# Designing a minibinder for RsfS

The target is the bacterial ribosomal silencing factor RsfS.

Target sequence: MRGERLAKKIALIANEKKAHDILVLDLRGLTSFTDYFVICSGMSDRQVEAIVNAISTELKERGCPPLGKEGEESGHWVLVDYGDVVAHVFHYEEREFYHLERLWVDAKRVEVEEISAIEKAS

Starting binder: MKKISLKKIKKFIEYMLGVIPFLIKMLNRVAKREKRRGKGGKKYRKVRKEVISIFFNTFEEEFLSLIQ

Predicted starting complex, target first:
């Protein structure tokens, strides 16, 4: 599992763990670092850890272990590297602080239909 | 002028301070990937060039917005 399909799967796993502000960016043609970012937030250190563990475990069960992870010990910003896709799981305060998507304003947002449904603007 | 808000200056500094560790984290990941796959350094140097460009373009945009 690779590329956009992997990015969408990561986003769905994060959504199942109630991650906030889930964003999938298509970076192809904009940077050589990776093809996709998946960016999301947790409301606590424990939720960040739960999201990261769910992503790692469910993908490993499907034969897709990460190439590496960074920042697990603090729970404030965890990077999970799959090569073609990099997931960023932030504590919400760090998400607002770093605001990574501003660095790639031209990146296409990838629609994940199960997430982008009009979640009652309530 | 006298109305360059201290609040805006603080936000500018905080944002730029956050950008640096992120870009460094990206470079470190590329270096680690290249070490695992055998060496070459070609991708690392390409990403480093991109990171430098991103930093200066971001700084310029944010600074110009600050001093308008």
């Amino acid at each position: 599992m690779r590329g956009e399909r992997l990015a969408k799967k990561i986003a769905l796993i994060a959504n199942e763990k109630k991650a906030h502000d889930i964003l999938v960016l298509d970076l192809r043609g904009l940077t050589s670092f990776t093809d996709y970012f998946v960016i999301c937030s947790g409301m606590s250190d424990r939720q960040v850890e739960a999201i990261v563990n769910a992503i790692s475990t469910e993908l490993k069960e499907r034969g897709c272990p990460p190439l590496g992870k960074e920042g697990e010990e603090s729970g404030h910003w965890v990077l999970v590297d799959y090569g073609d896709v990099v997931a960023h799981v932030f504590h919400y305060e760090e998400r607002e602080f770093y605001h990574l998507e501003r660095l790639w304003v031209d990146a296409k947002r990838v629609e994940v239909e199960e997430i982008s449904a009009i979640e009652k603007a309530s | 002028m006298k109305k360059i808000s201290l609040k805006k200056i603080k936000k500018f500094i905080e944002y730029m301070l956050g950008v640096i560790p992120f870009l460094i984290k990206m470079l470190n990941r590329v270096a680690k990937r290249e070490k695992r796959r055998g060496k070459g350094g070609k991708k690392y140097r390409k990403v480093r060039k991109e990171v430098i460009s991103i930093f200066f373009n971001t700084f310029e945009e944010e600074f110009l917005s600050l001093i308008q």

All structures and outcomes here come from computed predictions, not from measurement.

## Helix 1 and the target's aromatic patch

Does G18A+K25F hold RsfS more firmly than the starting binder, which serves as the reference?

Result: No, far less firmly, by prediction. In the reference, binder G18 grazes target F97 and Y98, and K25 lies against target W77 and L79. The variant cannot be placed reliably, so contacts do not explain the loss.

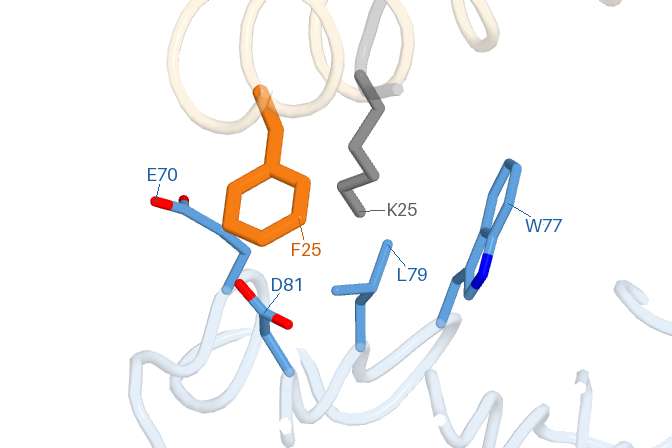
K25F near target E70, W77 and L79, with the old side chain gray, the new one orange and target residues blue. The close-ups each come from a single predicted structure, whose polar contacts are dashed; only those that persist from model to model count as bonds in the text.

Is binding preserved in the F22A+K25F+E61R design?

Result: Preserved and greatly improved in the model, making this the reference. Binder F22 filled a hydrophobic patch including target F37, W77, L103 and W104; the small A22 meets W77 and Y98. Binder F25 keeps target W77 and L79 and adds E70, while binder L23 now reaches target L103. On helix 2, R61 gains a hydrogen bond to the target's R102 backbone and touches V105. Shrinking position 22 may let the helix seat F25 better, though no substitution is isolated.

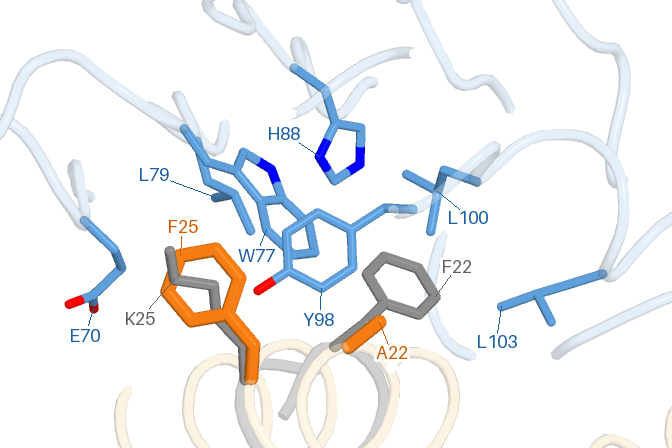
F22A+K25F near target W77, L79, Y98 and L103.

## The target's F33 loop and acidic strands

Is R33G+K46R+I54K likely to hurt the interaction?

Result: Yes, severely, with no dependable complex predicted. Binder R33 formed a salt bridge with target D81, which glycine cannot, and K46 touched target S32. Binder I54 rested on target L103 and W104, probably poor company for a charged lysine.

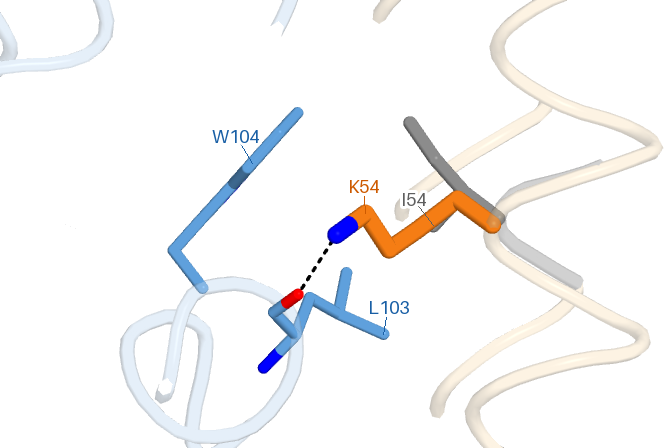
I54K beside target L103 and W104.

Does G18Y+A22F+R33D+E50T grip the target more firmly than the reference?

Result: No, the predicted grip is far weaker and the placement uncertain. Two small binder residues facing target Y98 become bulky, and D33 may repel target D81. Threonine may also be too short for binder E50's hydrogen bonds to target T31 and S32.

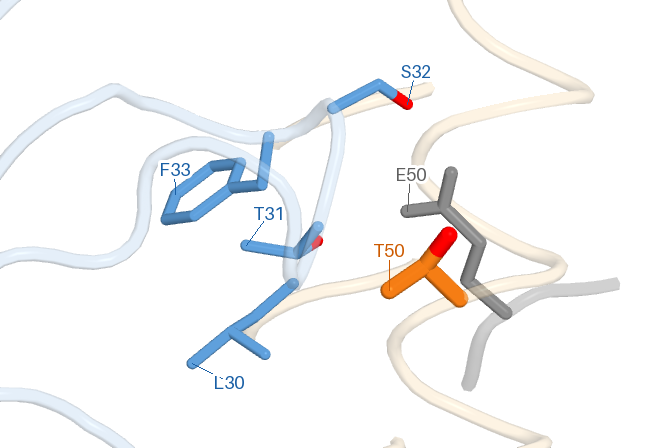
E50T laid onto the reference pose, near target T31, S32 and F33.

Does binding survive M26F+K46E+T58Y+R61D?

Result: No, predicted binding falls sharply, leaving no clear arrangement. Rings may crowd the places where binder M26 met target F33, F37 and W104 and binder T58 met target L103. Charges also reverse beside target S32 and R102.

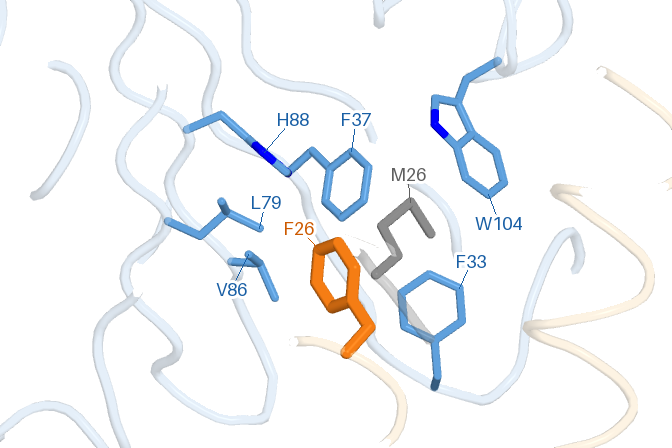
M26F among target F33, F37 and W104.

Would R29K+R33Q+R36F harm the interaction?

Result: Yes, the model predicts great harm and no settled pose. Binder R29 paired with target E70 and D81, R33 with D81, and R36 with the target's L67 backbone. The replacements probably cannot reproduce arginine's combination of reach, charge and hydrogen bonding.

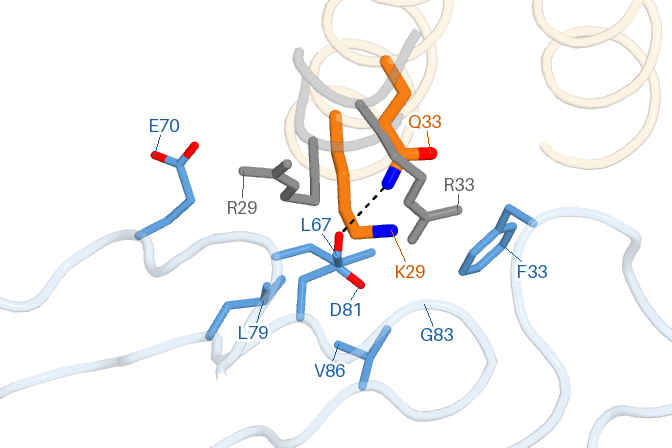
R29K+R33Q near target F33, E70 and D81.

Is RsfS held more tightly with M26W+R33Q+V47M?

Result: No, far less tightly in the prediction, which offers no trustworthy complex. Binder M26 and V47 both touched target F33, so larger residues may overfill that space. Neutral Q33 also forfeits the salt bridge to target D81.

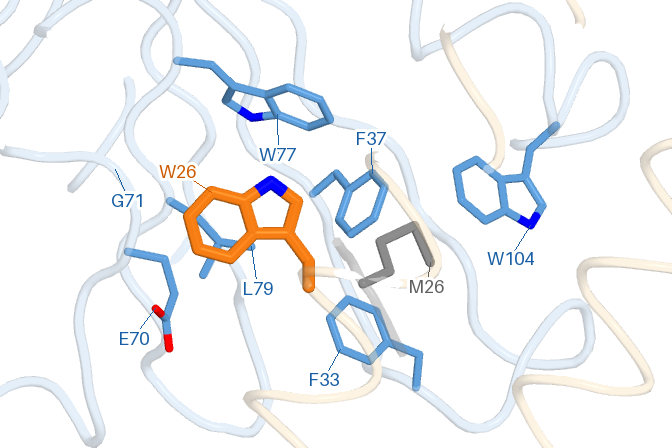
M26W laid onto the reference pose, near target F33, F37 and W104.

Is binding maintained with G18S+R36V+E50S+E62R?

Result: No, computed binding drops steeply and the pose is unresolved. Shorter side chains at binder positions 36 and 50 likely sacrifice hydrogen bonds to target L67, T31 and S32. E62R turns a salt bridge with target R102 into possible repulsion.

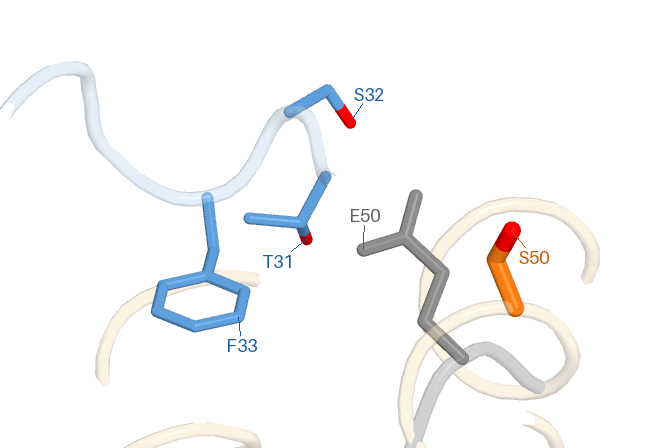
E50S beside target T31, S32 and F33.

## Helix 1 along the target's strands

Is R29W+R61Y likely to weaken the interaction?

Result: Yes, it is predicted to. Binder W29 keeps arginine's packing partners, adds target V86 and hydrogen-bonds to D81, but loses the salt bridges to E70 and D81. Binder Y61 lets go of target R102 and V105, and binder V19 and L23 leave target L103. The added packing apparently cannot cover these losses.

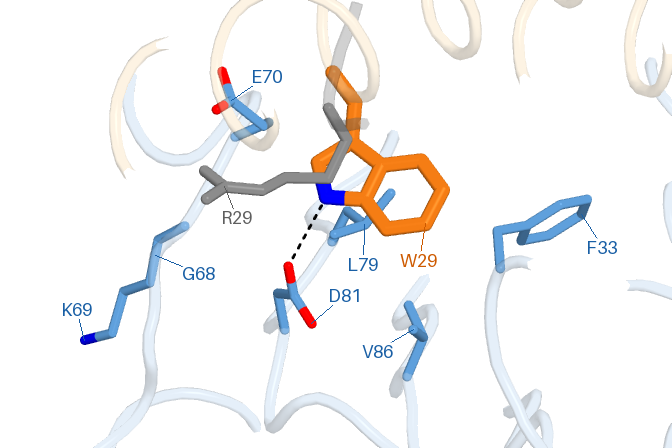
R29W near target E70, L79, D81 and V86.

Does P21A+F25S give a firmer hold than the reference?

Result: No, the modelled hold is weaker. Binder P21 only brushed target Y98, whereas F25 covered target E70, W77 and L79. Neither replacement keeps a steady contact, and losing the ring is the likelier cause.

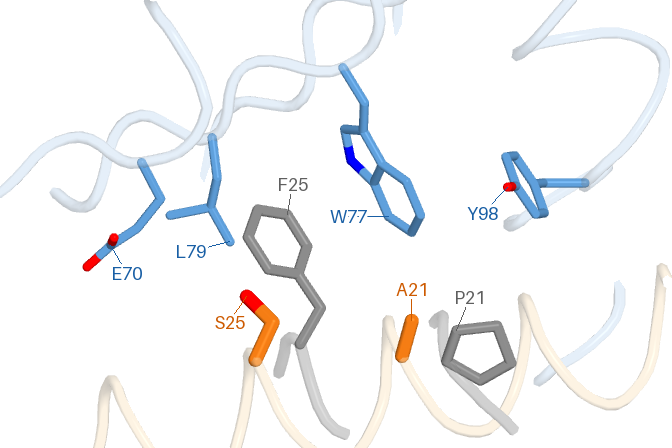
P21A+F25S near target E70, W77, L79 and Y98.

Is binding preserved in the L23F+R29V+R33L+E50D design?

Result: No, predicted binding is reduced. The binder shifts, setting V29 against target W77, L79 and H88, and L33 against target F33 and D81, without the former salt bridges. Binder F23 only skims target L103, and D50 lacks glutamate's hydrogen bonds to target T31 and S32. Hydrophobic contact seems an incomplete substitute for these polar links.

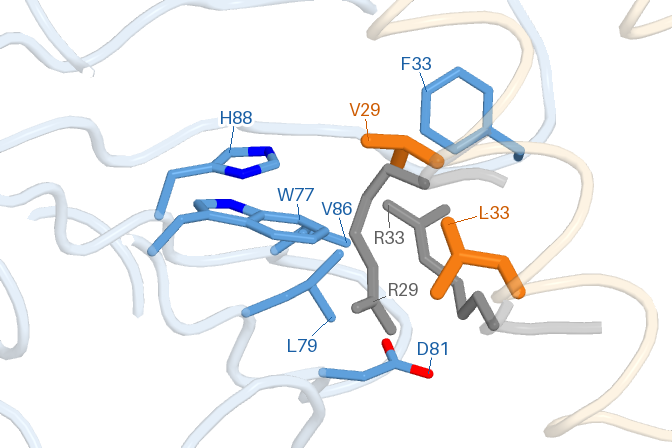
R29V+R33L near target F33, L79 and D81, with the old binder laid onto the new pose.

## The target's loops and neighbouring helices

Would G18Y+V30W+R61V hurt the interaction?

Result: Yes, badly, and the prediction finds no convincing placement. Large rings may not fit where binder G18 faced target F97 and Y98 or V30 met target F33. Valine's side chain cannot make binder R61's hydrogen bond to target R102.

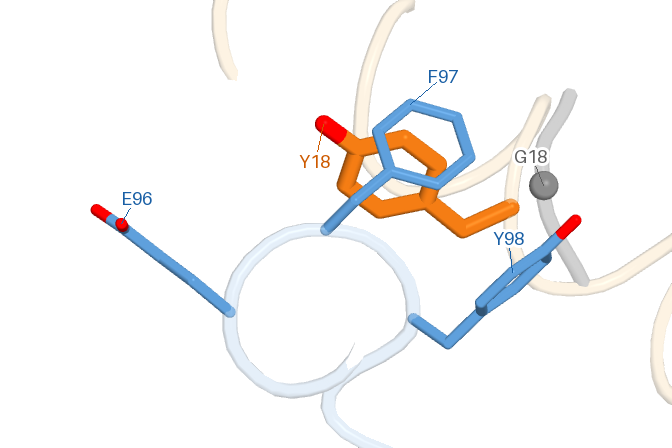
G18Y laid onto the reference pose, near target E96, F97 and Y98.

Does E50T+E62F leave RsfS more firmly bound?

Result: No, much less firmly by prediction, with the pose undetermined. Binder E50 hydrogen-bonded to target T31 and S32, and E62 paired with target R102. Replacing both plausibly releases helix 2 at separate anchor points.

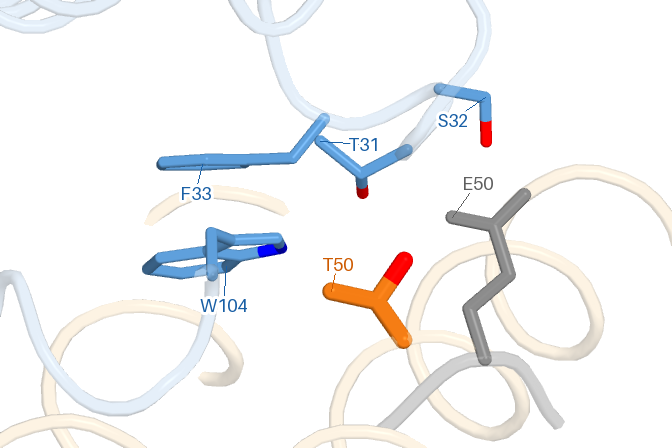
E50T laid onto the reference pose, near target T31, S32 and W104.

Does binding withstand F25T+M26L+K46Y+I54W?

Result: No, it is predicted to fall heavily, and no reliable complex emerges. Threonine probably covers target W77 and L79 less well than binder F25 did, while tryptophan may crowd I54's place against target L103 and W104.

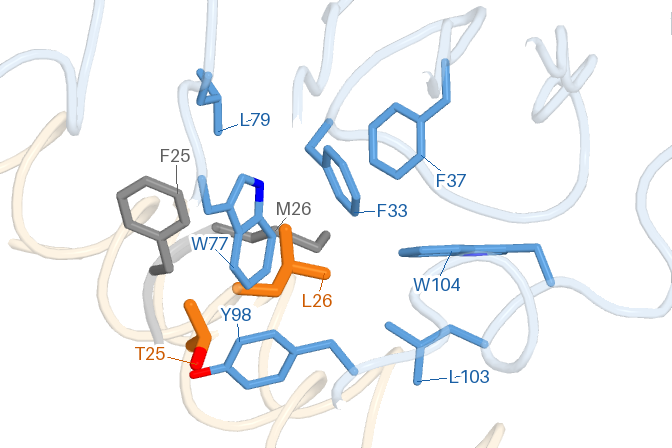
F25T+M26L near target F33, W77, L79 and W104.

## Around target F33 and the interface edges

Is M26I+R37E likely to hurt the interaction?

Result: No, it is predicted to help, and this design becomes the reference. Binder I26 keeps target F33 and W104 but loses F37. Binder R37 scarcely reached target L67, and E37 has no lasting contact. These contacts do not explain the gain.

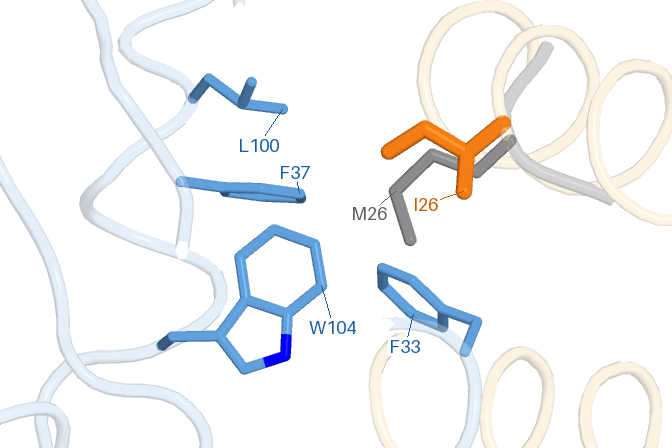
M26I among target F33, F37 and W104.

Does Y15F+G18A+R29Y+V51A hold the target more firmly than this reference?

Result: Yes, more firmly in the model, so it becomes the reference. Binder Y29 gives up arginine's salt bridges but hydrogen-bonds to target D81, keeps L79 and adds F33 and G68. A ring tipped with a hydroxyl plausibly suits this partly hydrophobic, partly acidic surface. Binder A18 rests on target F97, which glycine only grazed. F15 still meets target R102, and position 51 stays out of contact. Credit cannot be divided among them.

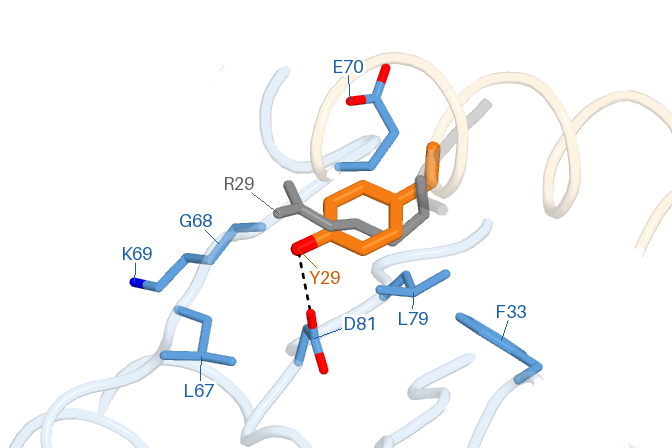
R29Y near target F33, G68, L79 and D81.

Is binding retained with A18G+V47G+E62M?

Result: No, predicted binding is greatly reduced. Binder G18 loosens the contact with target F97, and M62 loses the salt bridge to target R102. Binder G47 trades packing on target F33 for backbone hydrogen bonds to T31 and S32. The glycines may also destabilize their helices.

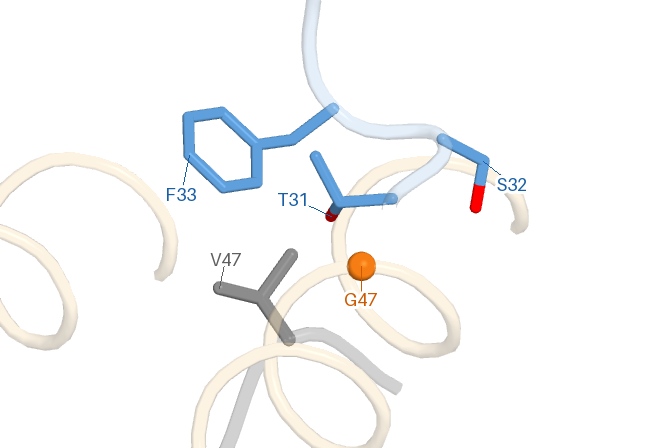
V47G beside target T31, S32 and F33.

Would Y29Q+K32R damage the interaction?

Result: Yes, a large loss is predicted. Binder Q29 still hydrogen-bonds to target D81 but no longer touches F33 or G68. Binder R32 keeps the salt bridge to target E70. With these polar links intact, the missing ring is the likelier explanation.

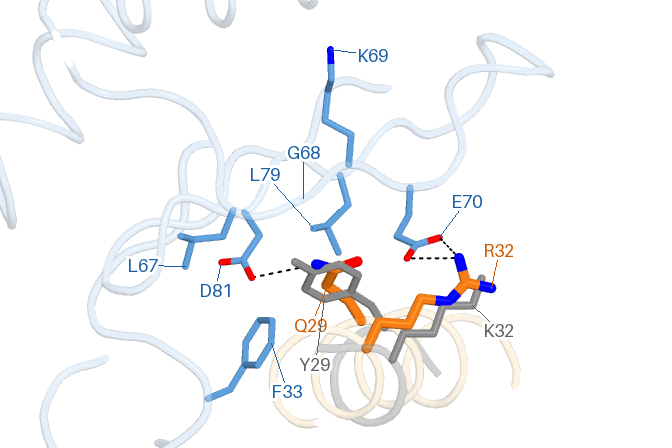
Y29Q+K32R near target F33, G68, E70 and D81.

Does L23V+R36F bind more firmly than the reference?

Result: No, it is expected to bind less firmly. The binder's shorter V23 no longer reaches target L103, and F36 loses arginine's hydrogen bond to the target's L67 backbone. Either loss could contribute.

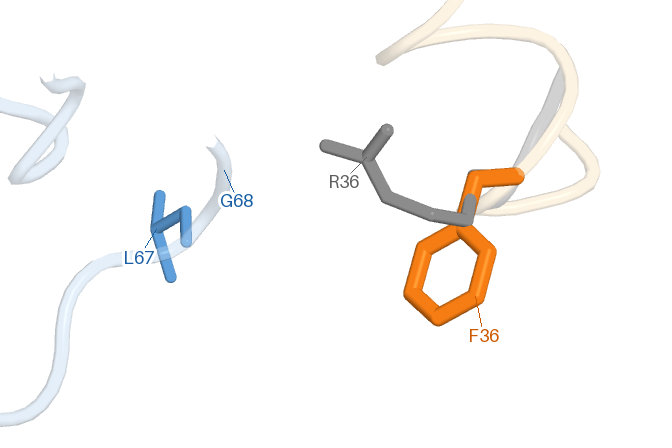
R36F beside target L67 and G68.

## The whole interface

The best design carries Y15F+G18A+F22A+K25F+M26I+R29Y+R37E+V51A+E61R. It has a confidently modelled interface and is predicted to bind far better than the starting binder.

Final sequence: MKKISLKKIKKFIEFMLAVIPALIFILNYVAKREKREGKGGKKYRKVRKEAISIFFNTFEREFLSLIQ

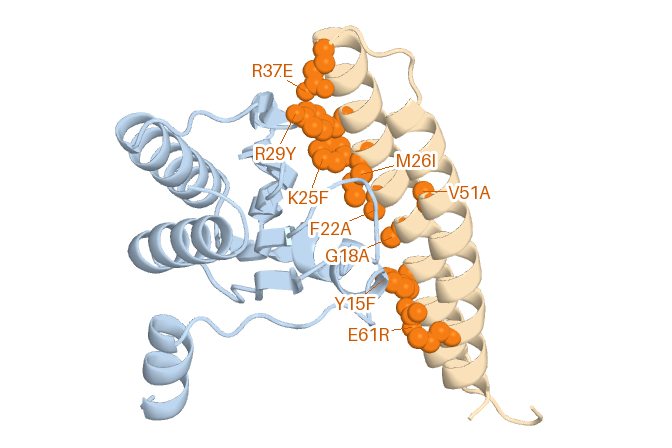
The final complex, with the target pale blue, the binder pale orange and side chains that differ from the start as orange spheres.

Because substitutions always come in groups, preferences at single positions are inferences. On binder helix 1, the predictions favor alanines at 18 and 22 against the target's aromatic patch, phenylalanine at 25 over target W77 and L79, and tyrosine at 29 spanning target F33 and D81. Moderately sized aliphatic residues complete the core: binder I26, V30 and V47 around target F33, and binder L23 and I54 against target L103.

Around that core, the predictions favor long charged side chains. Binder K32, R33 and E62 pair with target E70, D81 and R102, respectively. Binder E50 hydrogen-bonds to target T31 and S32, while binder R36 and R61 reach the target's backbone. The predictions disfavor designs that strip away these polar links, remove the rings at 25 or 29, or put bulky aromatics at 18, 26, 30 or 54.